Scientist: The target is a CheW-like domain-containing protein from Paenibacillus, possibly just one domain of it, and the binder is a nanobody. The site consists mainly of the target's strand edges and neighbouring loops.

Target sequence: MASADHYIELGIADESYGIKLGSIHEIIRMQEITFVPNHSKPYLKGVMNLRGSIVPIVSLRCRFGMNEITPNPATRIIVVNSDGLLVGLIVDNVQQVIALDDVQAPPERLGHLDGRFIAAIGQKNGKLIGILHMEYILEAG

Starting nanobody, numbered sequentially along the chain: EVQLVESGGGLVQAGESLRLSCAASGSTFGINLMGWYRQPPGKQREGVAAIFGSGFTIYAESVKGRFAISKANAKNTVYLQMNSLRPEDTAVYYCKVNQGKTEYWGQGTQVTVSS

Backbone model:
């Protein structure tokens, strides 16, 4: 293998996270979502139409137990492909493409965030980046 | 199967511009991500820029404001406009595309920036 994995660096509530670049299908601006109430999964905000495909939309702030914010010009939807299923993730911003050279197992506790949402911790220039555990984040319950 | 051919590399002086091209051919339907990587002498390959099917572009911090990625959908071609080149931009530049979970890499084109 000639190169390290690359990630998209994204922001949620003043923290930086990473999603493996190869799992990302699209990154788009925030747009109107068809609201579909889901009382058991409040983080599932609804659906949108992405070029003919119906894509469910997840608020990562809500999934992480954080207060939601009003979307602004930096707000993005990252559409990930998880085992052939497209899901859109609302994030506060998207920053840059990065390589993470020192990838280690996550601690069981990462501040107030449930460590199960983090698959690994990477580092770039002294900055810690939590690599998101897509399967667990998208899991029902 | 996808085949990638890069072109446009060469020797230039610091401050000059260069434009790389990468043409994709073969079974190109379903390509959702095209990008450029570079391998500086003695260093690991690093990502430079990527463009998604939506047209969304993203860059490494070291090239923001100087490099611009674009694509010509009708030609299945991605470009990298490199302005204000610096000696540290010296590297072999590789084109990469993603088609679903499959990655395809070009053979690379040398860019050398002298001071």
């Amino acid at each position: 293998m000639a190169s390290a994995d690359h990630y998209i660096e994204l922001g949620i509530a003043d923290e930086s996270y990473g999603i493996k670049l190869g799992s990302i299908h699209e990154i788009i601006r925030m747009q109107e979502i068809t609201f579909v109430p889901n009382h058991s999964k409040p983080y599932l905000k609804g659906v949108m139409n992405l070029r003919g495909s119906i894509v469910p939309i997840v608020s990562l702030r809500c999934r992480f137990g954080m207060n939601e914010i009003t979307p602004n010009p930096a707000t993005r939807i990252i559409v990930v492909n998880s085992d052939g299923l497209l899901v859109g993730l609302i994030v506060d911003n998207v920053q840059q493409v990065i390589a993470l050279d020192d990838v280690q197992a996550p601690p069981e506790r990462l501040g107030h965030l449930d460590g199960r949402f983090i698959a690994a911790i990477g580092q770039k220039n002294g900055k810690l980046i939590g690599i998101l555990h897509m399967e667990y984040i998208l899991e029902a319950g | 199967e996808v085949q990638l051919v890069e072109s446009g590399g060469g020797l230039v002086q610091a401050g000059e511009s260069l434009r790389l091209s990468c043409a994709a051919s073969g079974s190109t339907f379903g390509i959702n991500l095209m990008g450029w990587y570079r391998q500086p002498p003695g260093k690991q390959r690093e990502g430079v820029a990527a463009i998604f099917g939506s047209g969304f572009t993203i860059y490494a911090e070291s090239v923001k404001g100087r490099f611009a990625i674009s694509k010509a959908n009708a030609k299945n071609t991605v470009y990298l406009q490199m302005n204000s080149l610096r000696p540290e931009d010296t590297a072999v530049y590789y084109c990469k595309v993603n088609q679903g979970k499959t990655e395809y890499w070009g053979q690379g084109t040398q860019v050398t920036v002298s001071s």

Colleague: CDR2 makes most of the contacts, along the target's Ile24 to Ile27 and Val94 to Val97, with support from CDR1 and the framework. All structures and binding effects here are computed predictions, not experimental findings.

Scientist: The binder's Asn32, in CDR1, rests against the target's His25. Is N32R a gain or a loss?

Colleague: A predicted loss. No reliable binding pose emerges, perhaps because arginine is too long for this spot. The starting sequence remains the working design.

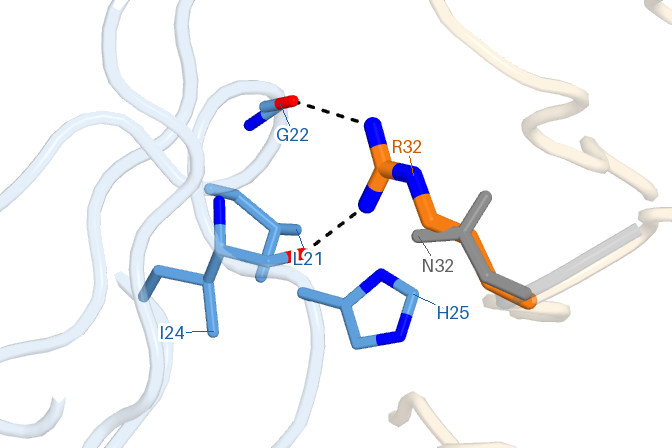
N32R near the target's Leu21, Ile24 and His25, with the old side chain gray, the new one orange and target residues blue. Throughout, dashed lines are the polar contacts of just the one model drawn; the text goes by what most predictions agree on, which may be fewer bonds.

Scientist: Ile58, in CDR2, touches the target's Ile8, Gln95 and Gln96. Does I58V leave binding intact?

Colleague: Yes, predicted binding is essentially untouched. Valine keeps Ile8 and trades the glutamines for Val97, while the binder's Arg45 leaves the target's Ser3. A smaller hydrophobic group seems sufficient, but the working design stays as it is.

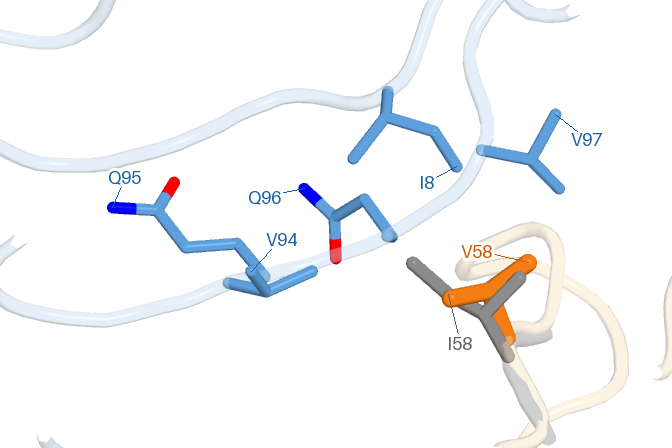
I58V beside the target's Ile8 and Val94 to Val97.

Scientist: Phe56, also in CDR2, lies against the target's Ile27, Arg76 and Val94. Any penalty from N32S+F56I, which also changes the His25 contact?

Colleague: Yes, a large predicted penalty, with no dependable pose. Both side chains shrink, and either could be responsible.

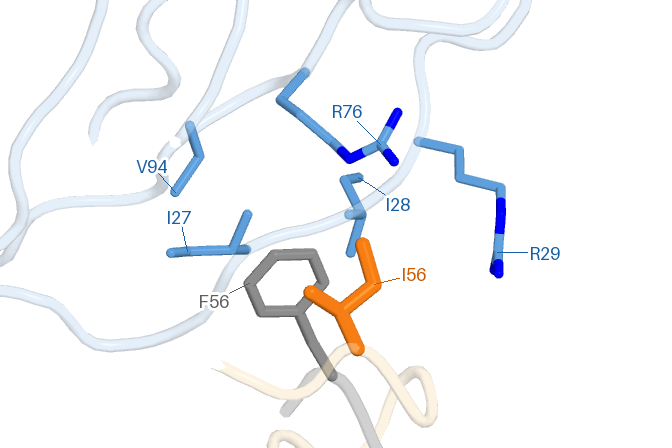
F56I with the target's Ile27, Arg29, Arg76 and Val94.

Scientist: Should I expect F56W, at that same patch, to boost binding?

Colleague: No, expect a steep decline. The complex is no longer modelled with confidence, so the larger ring may not fit.

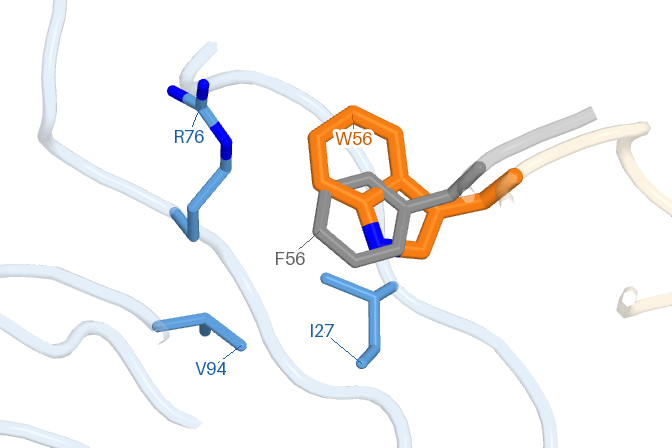
F56W with the target's Ile27, Arg76 and Val94.

Scientist: Gly53, in CDR2, only grazes the target's Glu26. Does the G53E variant bind more tightly than the working design?

Colleague: Yes, it is predicted to. Glu53 lies against the target's Arg51 and forms a salt bridge that glycine cannot offer, which probably explains the gain. The binder's Ser54 also settles against Glu26, while Arg45 loses Ser3. This becomes the working design.

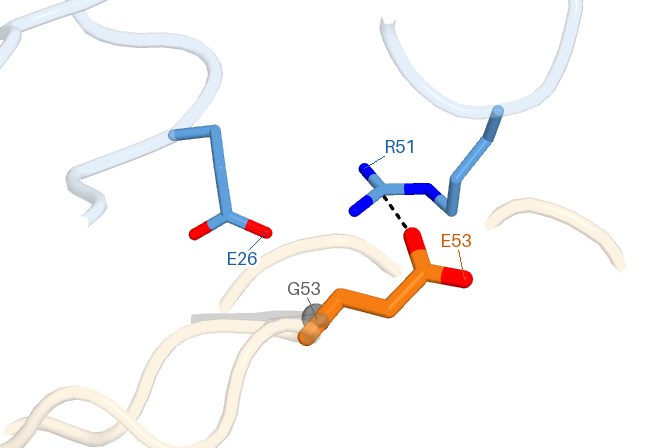
G53E with the target's Glu26 and Arg51.

Scientist: Lys101, in CDR3, has no lasting target contact. Gain or loss for K101L?

Colleague: Seemingly a wash in the predictions. Leucine reaches the target's Asn81, and the binder's Trp105 meets Ser3, but these peripheral contacts apparently add little. Lysine stays.

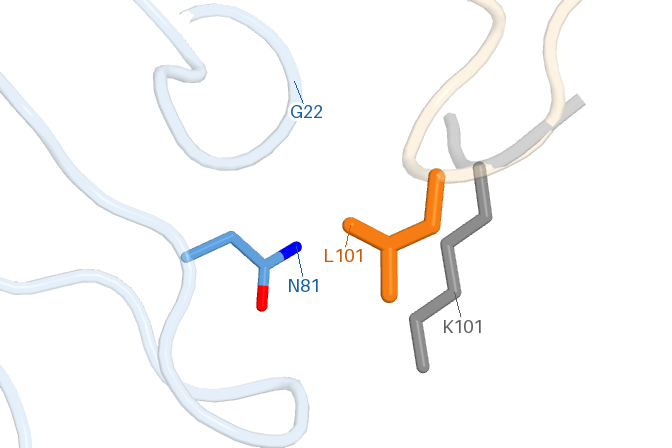
K101L near the target's Gly22 and Asn81.

Scientist: In CDR2, Phe52 covers the target's Ile24 to Ile27, and Tyr59 makes a backbone-to-backbone hydrogen bond with the target's Val97. Does F52Y+Y59P leave binding intact?

Colleague: No, it badly impairs predicted binding. Both positions keep their contacts, though the binder's Lys64 loses its hydrogen bond to the Gln95 backbone. The added hydroxyl or proline's rigidity could be costly, but the pair doesn't separate them.

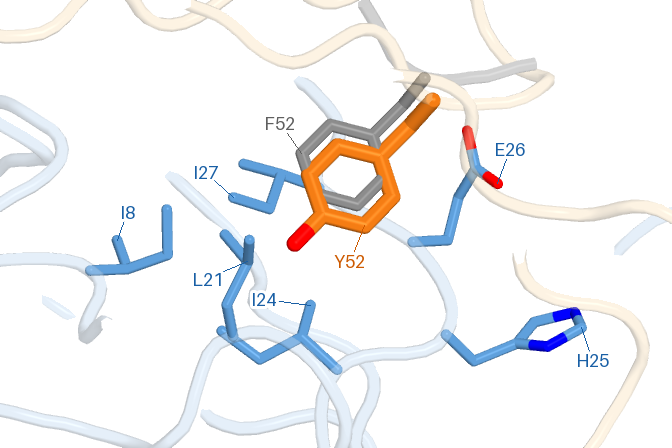
F52Y with the target's Ile8, Leu21 and Ile24 to Ile27.

Scientist: Any penalty from Y59T, given that Tyr59 holds Val97 through its backbone?

Colleague: Yes, a heavy one is predicted. The hydrogen bond survives, so the contacts don't explain it. The tyrosine ring may help hold this stretch of the binder in shape.

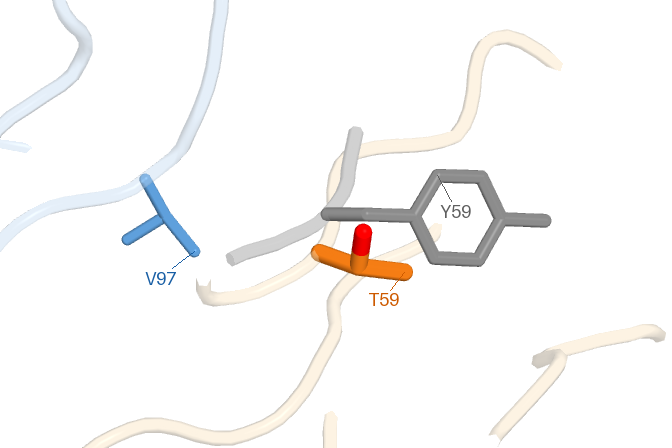
Y59T beside the target's Val97.

Scientist: Glu53 pairs with the target's Arg51, while its CDR2 neighbour Thr57 has no consistent contact. Should I expect a boost from E53R+T57I?

Colleague: No, expect a sharp decline, with no trustworthy pose. Reversing the charge would remove the salt bridge and plausibly repel Arg51, although T57I may contribute.

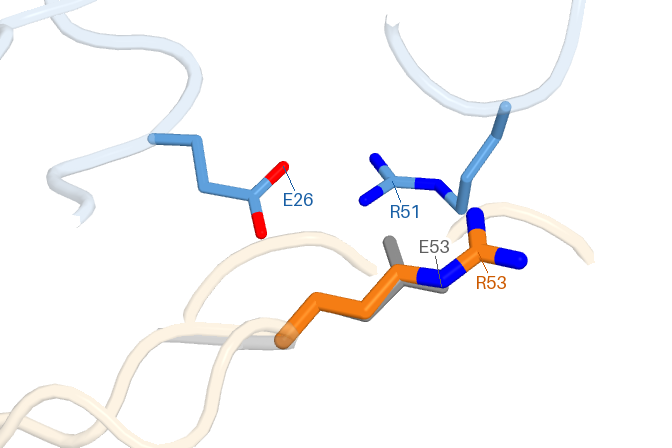
E53R with the target's Glu26 and Arg51.

Scientist: Returning to Tyr59 and its bond with Val97, does Y59V bind more tightly?

Colleague: No, predicted binding is much weaker. Valine loses the hydrogen bond and only brushes Gln96 and Val97. As with threonine, a short branched side chain may support this segment poorly.

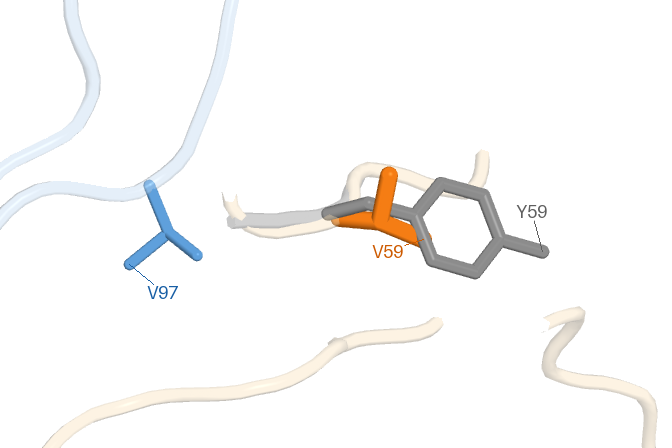
Y59V beside the target's Val97.

Scientist: In the working design, Asn32 both touches His25 and hydrogen-bonds to its backbone. Is N32I a gain or a loss?

Colleague: A large predicted loss, without a credible pose. Isoleucine's side chain cannot hydrogen-bond. Taken with the arginine result, this suggests that both asparagine's size and its amide matter.

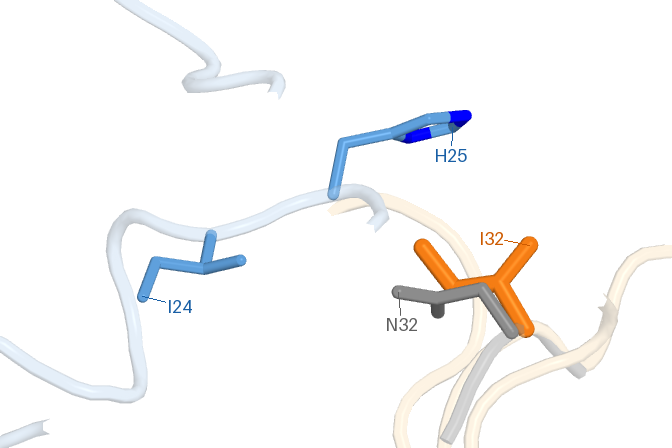
N32I beside the target's Ile24 and His25.

Scientist: Ser54, in CDR2, lies against Glu26 and hydrogen-bonds to it and to the Ile27 backbone, while Glu53 holds Arg51. Does E53L+S54Y leave binding intact?

Colleague: No, it impairs predicted binding. Both new residues make backbone hydrogen bonds to Glu26. Tyrosine also touches the target's Glu26, Leu50 and Arg51, and hydrogen-bonds to that arginine. These contacts apparently cannot make up for losing the salt bridge and serine's other bonds.

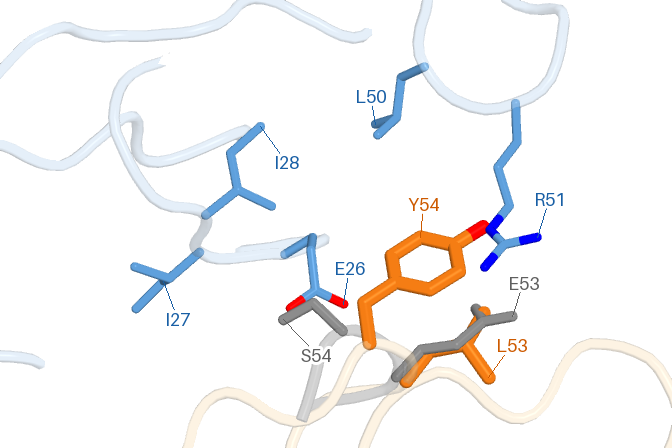
E53L+S54Y with the target's Glu26, Ile27, Leu50 and Arg51.

Scientist: Any penalty from N32S+Y59M, replacing the partners of His25 and Val97?

Colleague: Yes, a severe predicted penalty, and the pose becomes uncertain. Both positions are sensitive when changed alone, so either could account for it.

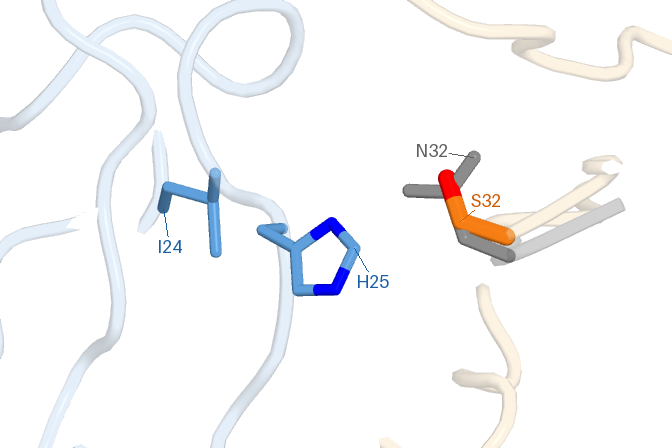
N32S beside the target's Ile24 and His25.

Scientist: Ser54 bonds to Glu26 and Ile27, and Ile58 now touches Ile8 and Gln96. Should I expect S54M+I58Y to boost binding?

Colleague: No, expect a major decline, with no convincing pose. Methionine lacks serine's hydroxyl and tyrosine may crowd Ile8, but their effects can't be told apart.

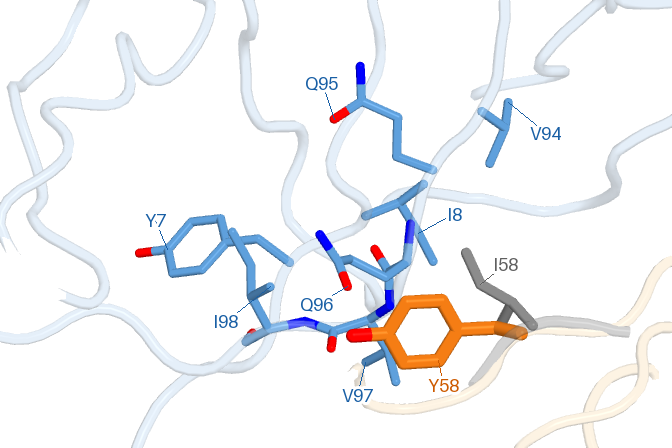
I58Y near the target's Ile8 and Val94 to Val97, with the variant laid onto the working design's pose.

Scientist: With only that serine changed, at Glu26 and Ile27, does S54G bind more tightly?

Colleague: No, it is modelled as weaker. Glycine keeps only the backbone hydrogen bond to Glu26, suggesting that serine's hydroxyl helps anchor the loop.

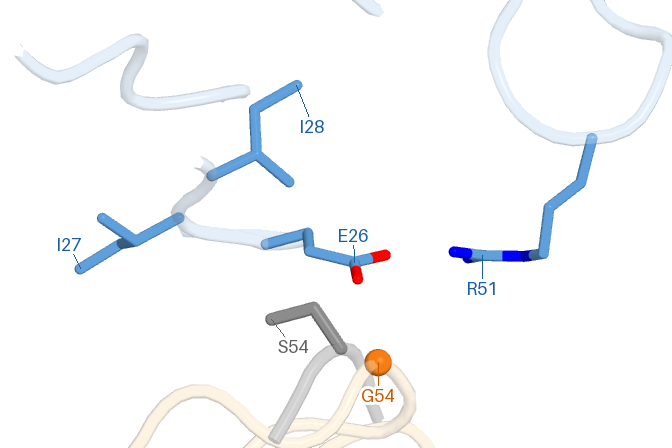
S54G with the target's Glu26, Ile27, Ile28 and Arg51.

Scientist: Phe56 touches Ile27, Arg76 and Val94, and Ile58 touches Ile8 and Gln96. Is F56E+I58V a gain or a loss?

Colleague: A predicted gain. Glu56 lies against the target's Ile27 and Arg29 and forms salt bridges with Arg29 and Arg76. Val58 retains just Ile8, and the binder's Phe52 loses His25. I58V alone was neutral in the starting design, so the charge pairing is the likelier cause, though F56E has no variant of its own. Both substitutions enter the working design.

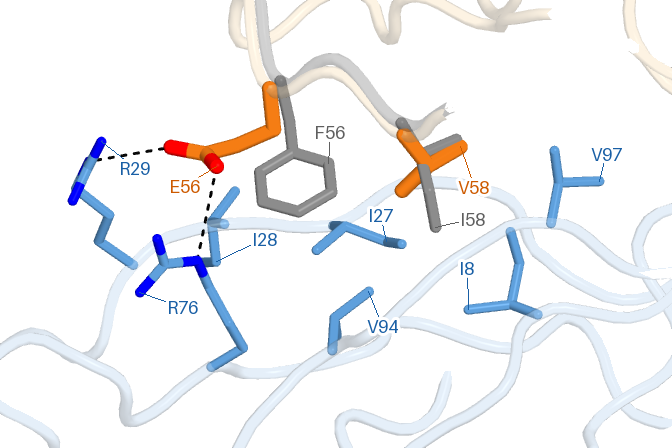
F56E+I58V with the target's Ile8, Ile27, Arg29 and Arg76.

Scientist: Phe52 now covers Ile24, Glu26 and Ile27, and Tyr59 still bonds to Val97. Does F52V+Y59H leave binding intact?

Colleague: No, predicted binding suffers greatly, and no firm pose is found. Valine would cover less surface, but replacing Tyr59 could be enough by itself.

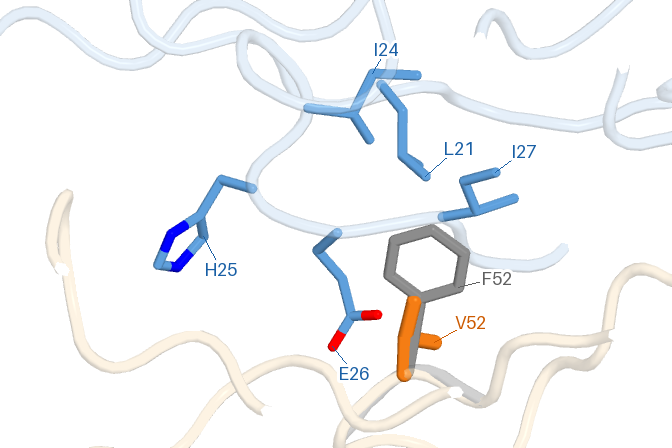
F52V near the target's Leu21 and Ile24 to Ile27, with the variant laid onto the working design's pose.

Scientist: Any penalty from F52T alone, over those same three target residues?

Colleague: Yes, a large predicted one, again without a reliable pose. Small, polar threonine probably cannot replace the ring's packing across the two isoleucines.

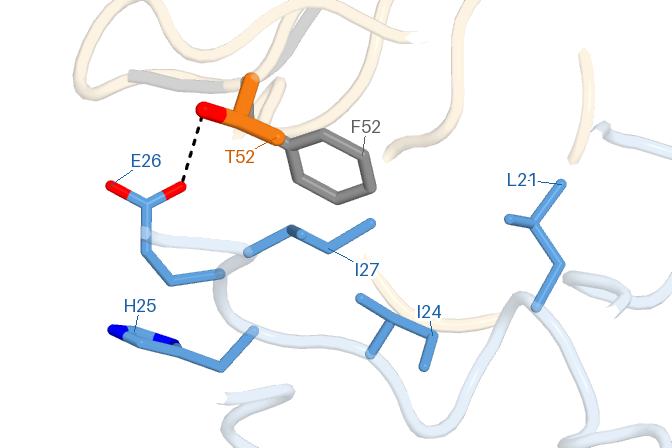
F52T near the target's Leu21 and Ile24 to Ile27.

Scientist: Which design comes out best overall?

Colleague: The one carrying G53E+F56E+I58V. It is predicted to bind far better than the start, with a confidently modelled interface.

Its sequence: EVQLVESGGGLVQAGESLRLSCAASGSTFGINLMGWYRQPPGKQREGVAAIFESGETVYAESVKGRFAISKANAKNTVYLQMNSLRPEDTAVYYCKVNQGKTEYWGQGTQVTVSS

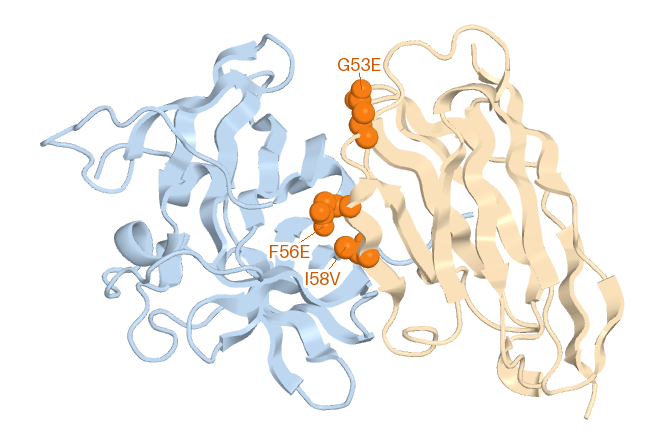
The whole final complex, with the target pale blue, the binder pale orange and side chains that differ from the start as orange spheres.

Scientist: So what does this target want from a binder?

Colleague: The predictions favor a CDR2 that combines hydrophobic packing with acidic side chains. Glutamate at binder position 53 pairs with the target's Arg51, despite the like charge of Glu26 nearby, and glutamate at 56 pairs with Arg29 and Arg76. Phenylalanine at 52 covers Ile24 and Ile27, and valine or isoleucine at 58 meets Ile8.

They also favor keeping Ser54 for its hydrogen bonds to Glu26 and Ile27, Asn32 against His25, and Tyr59 beside Val97, even though that bond uses only its backbone. They argue against tryptophan at 56, a small residue at 52, replacing Asn32, Ser54 or Tyr59, and probably a positive charge at 53.